# Side-chain replacements in a nanobody against a Polynucleobacter phosphoribosyltransferase

The target was a phosphoribosyltransferase family protein from Polynucleobacter, possibly just one domain of it.

Target sequence: MEYGSDSLEIQQSTLPKDARVLMIDDVLATGGTLIAADKLIRNAGFTVCGAITLLEIGALNGSAILNQHGILNKSVLIS

The binder was a nanobody (VHH) of 121 residues, numbered here sequentially rather than by an antibody scheme.

Starting sequence: EVQLVESGGGLVQPGGSLRLSCAASGSISSINVMAWYRQAPGKGRELVAGIILGEILIYADSVKGRFTISRDNAKNTLYLQMNSLRPEDTAVYYCAFGLGGSLGEDDFDYWGQGTLVTVSS

The predicted pose of the binder on its target:
């Protein structure tokens, strides 16, 4: 089995970033850390497809706050 | 003053698994971003996975569900568990640590030398 040869190996200027990125966190509280991470990811030129958390603290309204920032999100457990 | 050394690469069949390690030597101050990048022959480097703000795990969509990033704080070691490997995962894998608040490829402060992963039948 052989790999294709590609003349694009030359490392000229910066290449565009077009990877889609999923965020994973243990706990969704107010969502502040995920909002900050989303900004870092987007500022680097990546696309954010969403956030998955293990545990959402429902009383802190993090999911709604993330939705207001356009961040798709889902939690495995909600307490 | 920080050196990153990757290990764990090798030749593996499609569907197989590998675990990459990135050991940091020297004193590490506050690290905001840890990431694995890979570079396939003839292509630019692409993000594979990362840990940002010491908490948030990120994965490129192409590897979600197959790769797991983790760290061992006691040993200053970053790991990448790669399962269900495919030929398109063939690349040199690099770890990178950043002190700043940017994920741009050119904004990382420390890079490893790379470890080759070849997925071929």
């Amino acid at each position: 089995m052989e790999y294709g040869s590609d003349s694009l190996e030359i490392q000229q200027s910066t290449l565009p970033k077009d990877a889609r990125v999923l965020m994973i966190d243990d706990v969704l509280a107010t969502g502040g850390t995920l909002i900050a991470a989303d900004k870092l990811i987007r500022n680097a030129g990546f696309t954010v497809c969403g956030a998955i958390t293990l545990l959402e603290i429902g009383a802190l309204n993090g999911s709604a706050i993330l939705n207001q920032h356009g961040i798709l999100n889902k939690s495995v457990l909600i307490s | 003053e920080v050196q990153l050394v990757e290990s764990g690469g090798g030749l593996v069949q499609p569907g197989g698994s590998l675990r990459l390690s990135c050991a940091a030597s020297g004193s590490i101050s506050s690290i905001n971003v840890m990431a694995w990048y890979r570079q396939a022959p003839g292509k630019g480097r692409e993000l594979v996975a990362g840990i940002i703000l010491g908490e948030i795990l990120i994965y490129a969509d192409s590897v979600k569900g197959r790769f797991t990033i983790s760290r061992d704080n006691a040993k200053n070691t970053l790991y990448l568990q790669m399962n269900s490997l495919r030929p398109e995962d063939t690349a040199v894998y690099y770890c990178a640590f950043g002190l700043g608040g940017s994920l741009g490829e050119d904004d990382f402060d420390y890079w490893g030398q790379g470890t080759l992963v070849t997925v071929s039948s």

The site on the target comprised a strand (V21 to D25), a helical face (T33, L34, A36, A37, L40, I41 and A44) and the loop residues R20, F46 and C49. The nanobody's CDR2 lay against both strand and helix, while CDR3 reached target I41. Framework residues L47, D61 and K64 met target F46, R20 and L22, respectively.

All structures and binding effects here were inferred by computation, not observed. Each round altered the best design so far, called the parent.

## Round 1: I56→F and E105→I

In CDR2, I56 rested against target M23, D25, T33, L34 and A37, whereas E105 in CDR3 had no lasting contact. Versus the parent, the variant was predicted to bind far worse. It had no reliable pose and was dropped. A phenyl ring may have been too bulky between strand and helix, though the two replacements could not be separated.

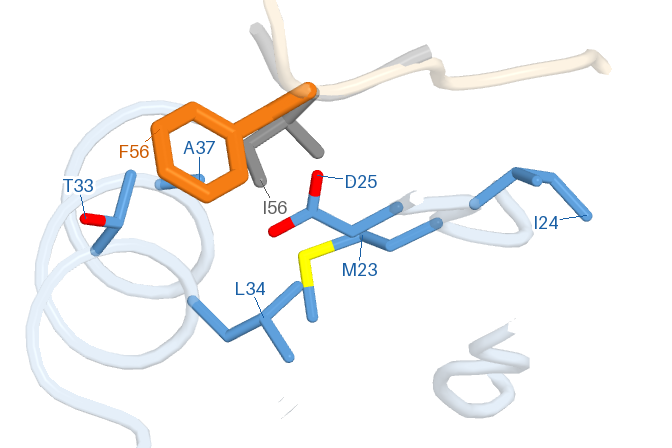
I56→F laid on the parent's pose near target M23, D25 and A37, with the old side chain gray, the new one orange and target residues blue. Here and below, any dashes link polar atoms that lie close in one sampled model; the text counts only contacts that most of the models share.

## Round 2: G104→D

G104 in CDR3 only grazed target A44. Predicted binding after the replacement was far weaker. No dependable complex emerged, and glycine stayed. The loop may have needed glycine's flexibility, or tolerated a charge poorly beside the helix.

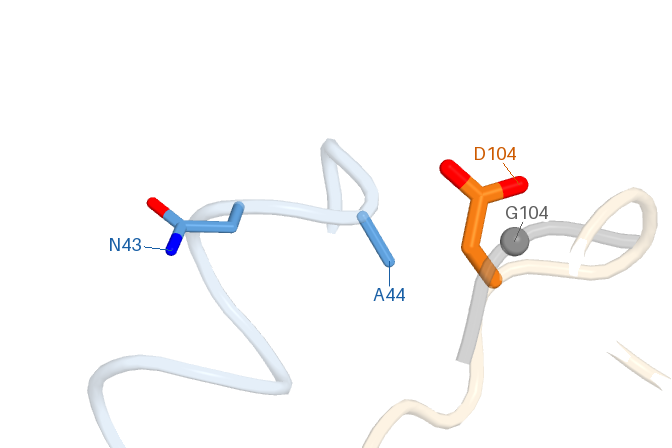
G104→D on the parent's pose, with target N43 and A44.

## Round 3: G101→I and L103→F

In CDR3, G101 brushed target L40, and L103 leaned on target I41. The pair appeared highly detrimental to modelled binding. The nanobody could not be placed with confidence, so neither was kept. Either larger side chain could have crowded the helix.

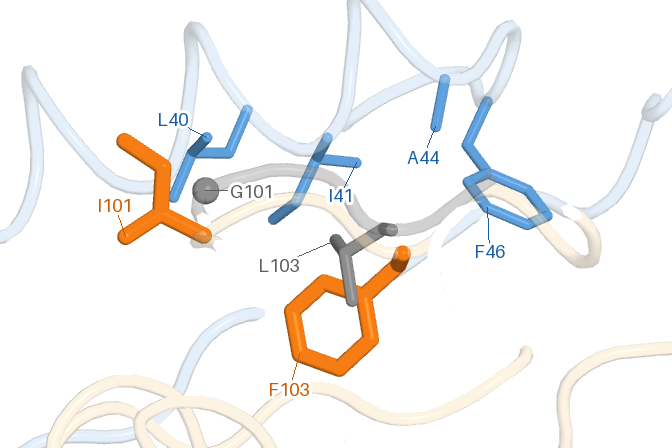
L103→F and G101→I on the parent's pose, with target L40, I41, A44 and F46.

## Round 4: I56→V

This replacement trimmed one carbon from the side chain lying against target M23, D25, T33, L34 and A37. Computed binding deteriorated sharply versus the parent. The pose became uncertain, and isoleucine stayed. This parent may have depended on that packing to hold CDR2 in place.

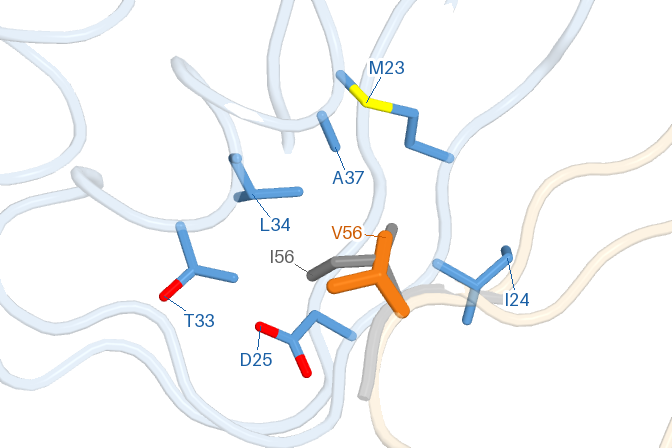
I56→V on the parent's pose, with target M23, D25, T33, L34 and A37.

## Round 5: S102→I and D106→G

S102 skimmed target L40, and D106, also in CDR3, had no steady partner. The replacements made for a far worse predicted binder. Lacking a credible pose, the variant was discarded. The old contacts did not explain so large a loss, though the loop may have changed shape.

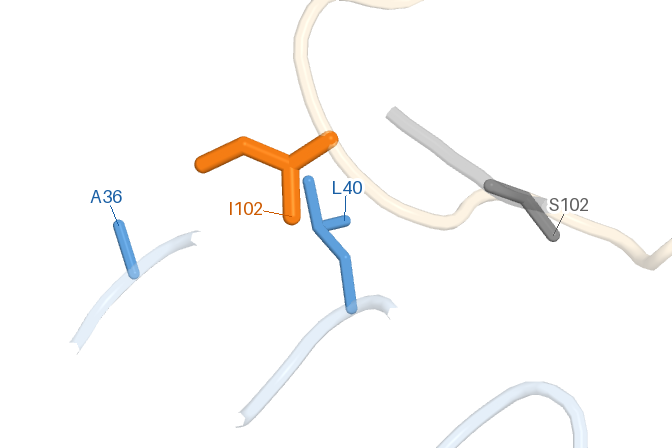
S102→I on the parent's pose, with target A36 and L40.

## Round 6: I56→V and L57→Q

I56 sat between the target's strand and helix, while L57 touched target I24 and formed a backbone hydrogen bond with it. Versus the parent, the variant was expected to bind far worse. It found no secure placement and was dropped. Valine alone had done the same, so little could be learned about glutamine.

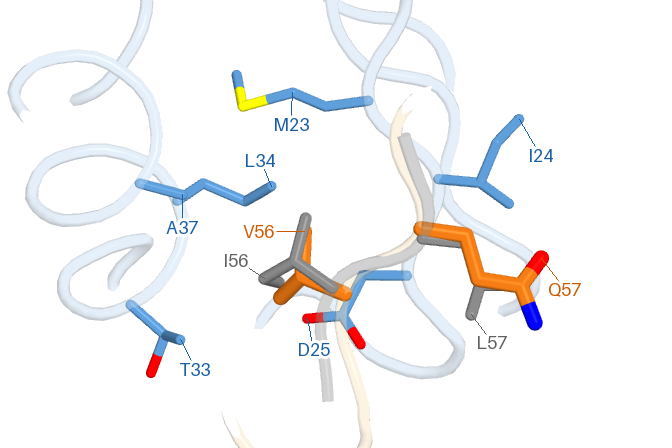
I56→V and L57→Q on the parent's pose, with target M23, I24, D25 and A37.

## Round 7: E55→K

E55 in CDR2 touched target T33 and D25, bringing two negative charges close together. Predicted binding after the replacement was stronger. K55 formed a salt bridge with target D25, and turning repulsion into attraction was the likely reason for the gain. This variant became the parent.

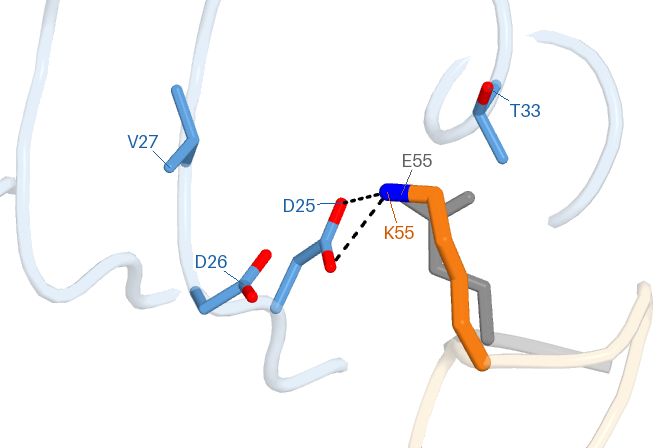
E55→K with target D25, D26, V27 and T33.

## Round 8: G101→L and D107→P

G101 made glancing contact with target L40, and D107 had no consistent partner. Together the replacements appeared very harmful to computed binding. No trustworthy pose remained, and the parent stood. Removing a glycine and adding a proline both restrict the backbone, so either might have distorted CDR3.

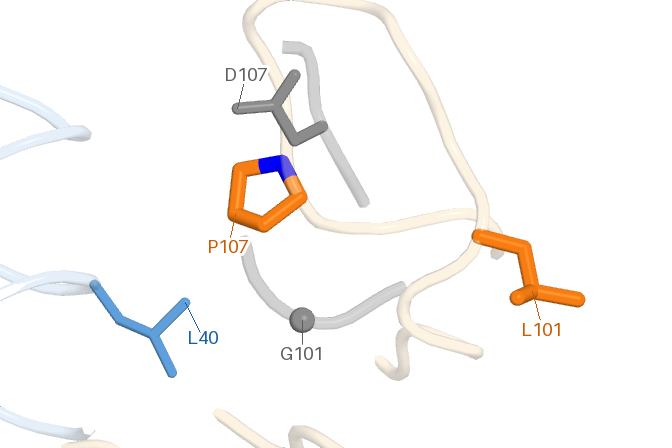
G101→L and D107→P on the parent's pose, with target L40.

## Round 9: I58→M

I58 in CDR2 nestled against V21 and M23 of the target strand. Predicted binding fell far below the parent's. The complex was poorly defined, and isoleucine was retained. Methionine is also hydrophobic, which suggested that isoleucine's shape mattered: it branches next to the backbone and favors a strand conformation.

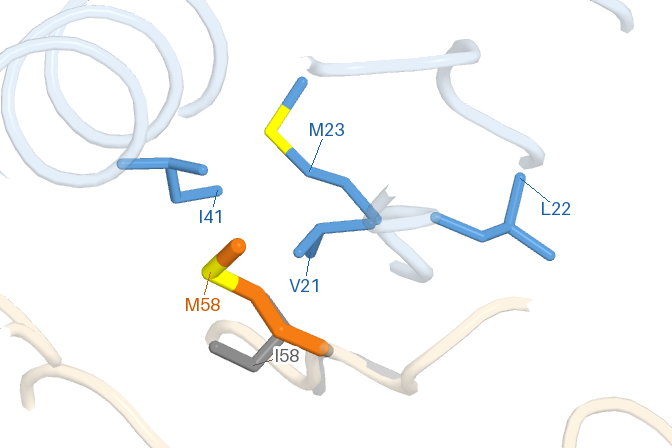
I58→M on the parent's pose, with target V21, L22, M23 and I41.

## Round 10: Y59→I and L103→I

Y59 in CDR2 lay against target I24 and shared a backbone hydrogen bond with target L22. In this parent, L103 touched target I41 and F46. The replacements made for a better predicted binder, and both were carried forward.

I59 kept the hydrogen bond and shifted its side-chain contact to L22, while I103 kept leucine's partners. Binder I58 traded target V21 for I41, and binder K64 left L22. Isoleucine at 59 may have suited the paired strands, but neither replacement could be credited alone.

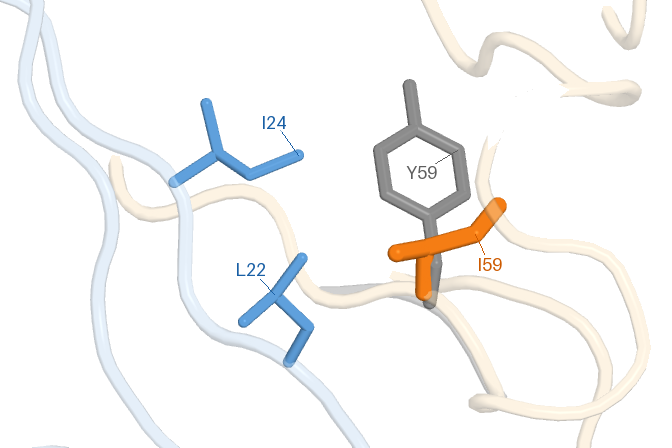
Y59→I with target L22 and I24.

## Round 11: I56→M and I58→A

I56 still touched target M23, D25, T33, L34 and A37, and I58 lay on target M23 and I41. Versus the parent, the variant was predicted to bind far worse, and it was set aside.

M56 kept its partners except T33, but A58 only grazed target V21, L22 and I41. Binder L53 and K55 also lost T33, and I59 lost its packing against L22. New salt bridges, from binder K55 to target D26 and binder D61 to target R20, apparently could not offset the looser packing.

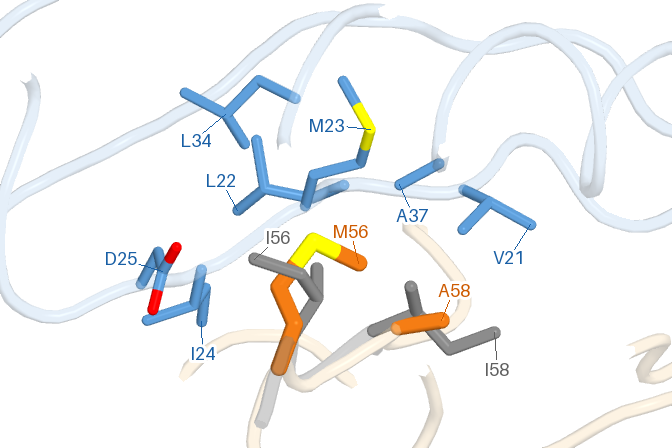
I56→M and I58→A with target V21, L22, M23, D25 and A37.

## Round 12: I56→V and G101→Q

I56 spanned the target's strand and helix, whereas G101 scarcely reached target L40. Modelled binding after these replacements was stronger, and the variant became the parent.

Q101 now lay against L40, while V56 retained only target A37 and binder K55 lost its touch on target T33. The result contrasted with round 4. Glutamine's contact may have compensated for valine's smaller size, or the replacements kept since then may have changed what position 56 needed.

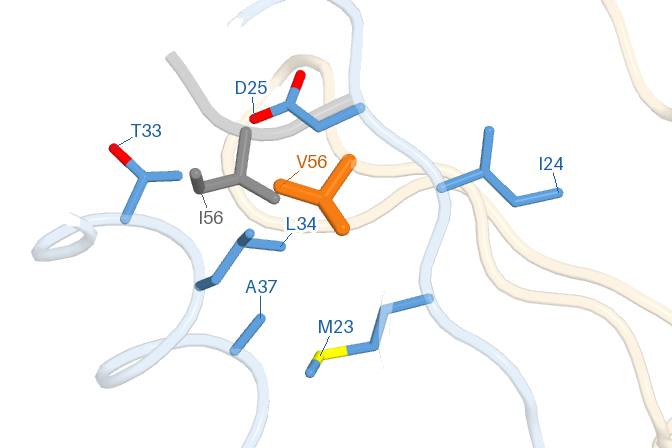
I56→V with target M23, D25, T33, L34 and A37.

## Round 13: S102→W

In the new parent, S102 lightly touched target A44. Tryptophan there appeared severely detrimental to predicted binding. No convincing pose was found, so serine stayed. Like the isoleucine of round 5, the large nonpolar side chain may not have fitted this part of CDR3.

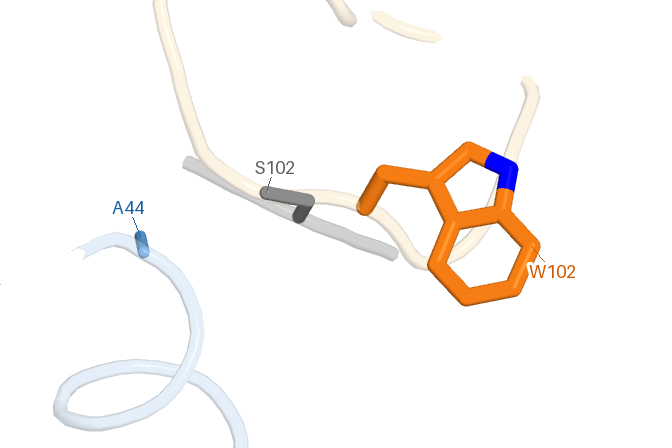
S102→W on the parent's pose, with target A44.

## Round 14: I58→T and I103→T

I58 contacted target M23 and I41, and I103 contacted target I41 and F46. Computed binding deteriorated steeply versus the parent. The variant had no settled pose and was dropped. Threonine keeps the branching but is smaller and carries a hydroxyl, probably a poor match for this nonpolar patch at either or both positions.

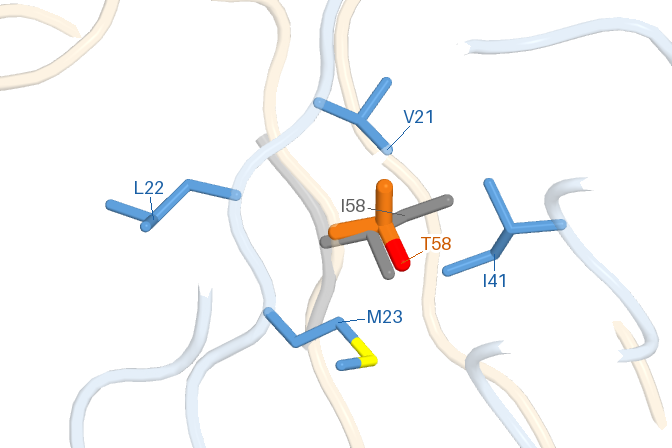
I58→T on the parent's pose, with target V21, L22, M23 and I41.

## Round 15: I52→F and V56→I

In CDR2, I52 rested on target A37 and I41, and V56 on A37. The replacements made for a worse predicted binder and were not kept. F52 added target L40, and I56 touched target D25 and T33 instead of A37, but binder I58 lost target I41. The extra bulk may have nudged CDR2 out of its fit.

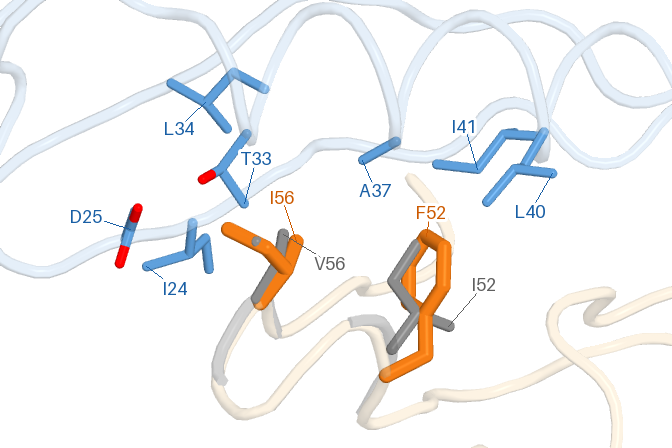
V56→I and I52→F with target D25, T33, A37, L40 and I41.

## Round 16: L53→Q and L57→I

L53 in CDR2 covered target T33, A36, A37 and L40, while L57 made its backbone hydrogen bond to target I24. Versus the parent, the variant was expected to bind far worse. Its placement was unreliable, and both leucines stayed. A polar amide on the largely nonpolar helix was a plausible cause, although I57 may have contributed.

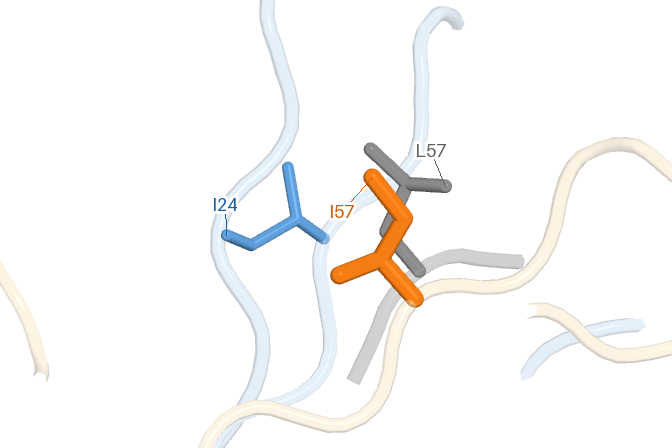
L57→I on the parent's pose, with target I24.

## Round 17: V56→I and Q101→R

V56 touched target A37, and Q101 lay on target L40. Predicted binding after the replacements was weaker, so the parent stood. I56 regained target M23, D25, T33 and L34, but R101 only brushed L40. Binder I58 again lost target I41, as in round 15, hinting that isoleucine at 56 might disturb its neighbor in this background.

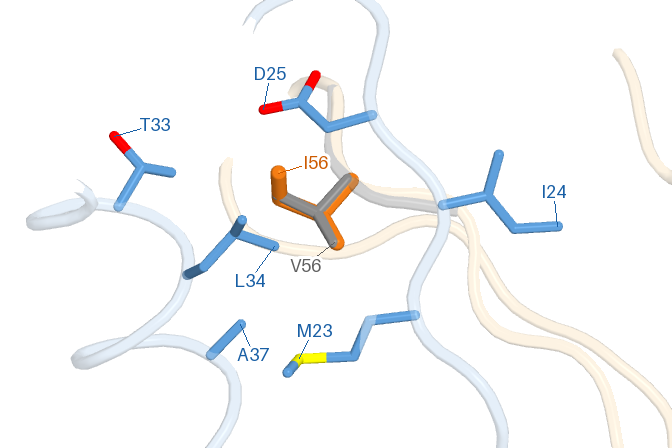
V56→I with target M23, D25, T33, L34 and A37.

## Round 18: L53→D and V56→Y

L53 lay along the target helix from T33 to L40, sharing A37 with V56. The pair appeared strongly detrimental to modelled binding. With no well-defined complex, it was discarded. Burying aspartate's charge would be costly, and tyrosine may have been too large, as phenylalanine may have been in round 1.

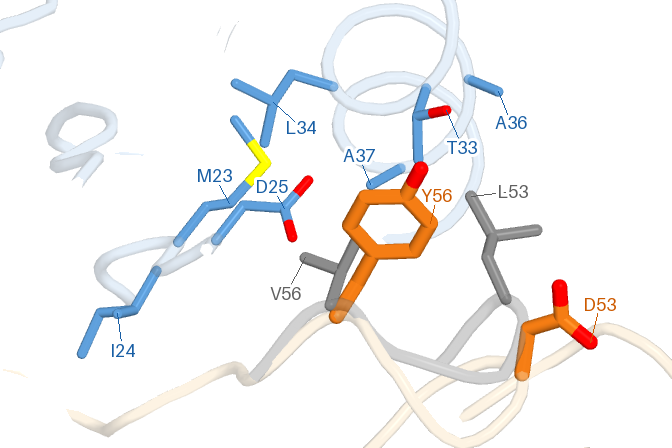
V56→Y and L53→D on the parent's pose, with target D25, T33, A36 and A37.

## Round 19: I103→Q

I103 sat against target I41 and F46. Computed binding dropped far below the parent's. The pose could no longer be trusted, and isoleucine stayed. This single replacement suggested that the patch needed a nonpolar partner, consistent with the threonine variant of round 14.

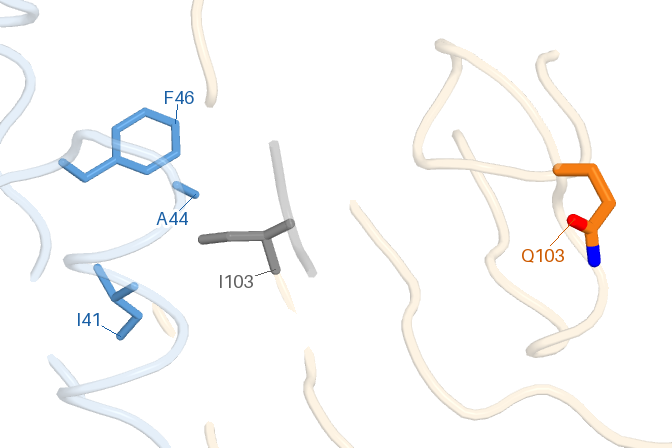
I103→Q on the parent's pose, with target I41, A44 and F46.

## The resulting design

The best design came from round 12 and carried E55→K, I56→V, Y59→I, G101→Q and L103→I. It was predicted to bind far better than the start, with a confidently modelled interface.

Final sequence: EVQLVESGGGLVQPGGSLRLSCAASGSISSINVMAWYRQAPGKGRELVAGIILGKVLIIADSVKGRFTISRDNAKNTLYLQMNSLRPEDTAVYYCAFGLGQSIGEDDFDYWGQGTLVTVSS

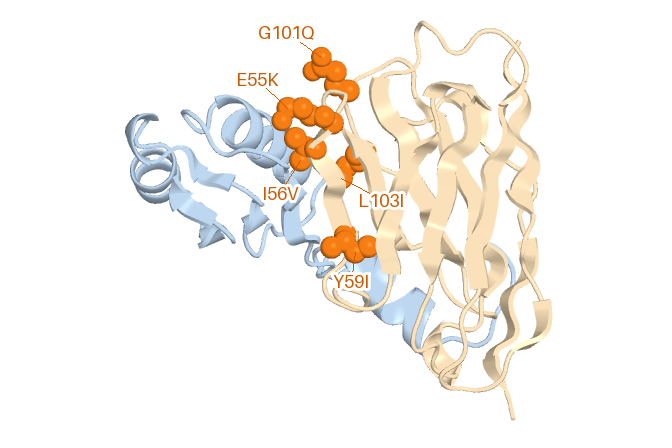
The final complex, with the target pale blue, the binder pale orange and side chains that differ from the start as orange spheres.

## What this target wants from a binder

Along the target strand, the predictions favored backbone hydrogen bonds from binder L57, I59 and D61 to target I24, L22 and R20. They also favored complementary charges, with binder K55 facing target D25. Binder D61 made a further salt bridge with R20, though it was never varied.

Elsewhere the favored side chains were mostly aliphatic: binder I52 and L53 on the helix, I58 against target M23 and I41, I103 against target I41 and F46, and the untested L47 on F46. Position 56 depended on context, with valine favored only in the later background that included Q101 against target L40.

The predictions argued against an acid at binder position 55, methionine at 58, glutamine at 103, tryptophan at 102 and aspartate at 104. More tentatively, because the replacements came in pairs, they disfavored polar residues at 53 and 58, and aromatic rings at 52, 56 and 103.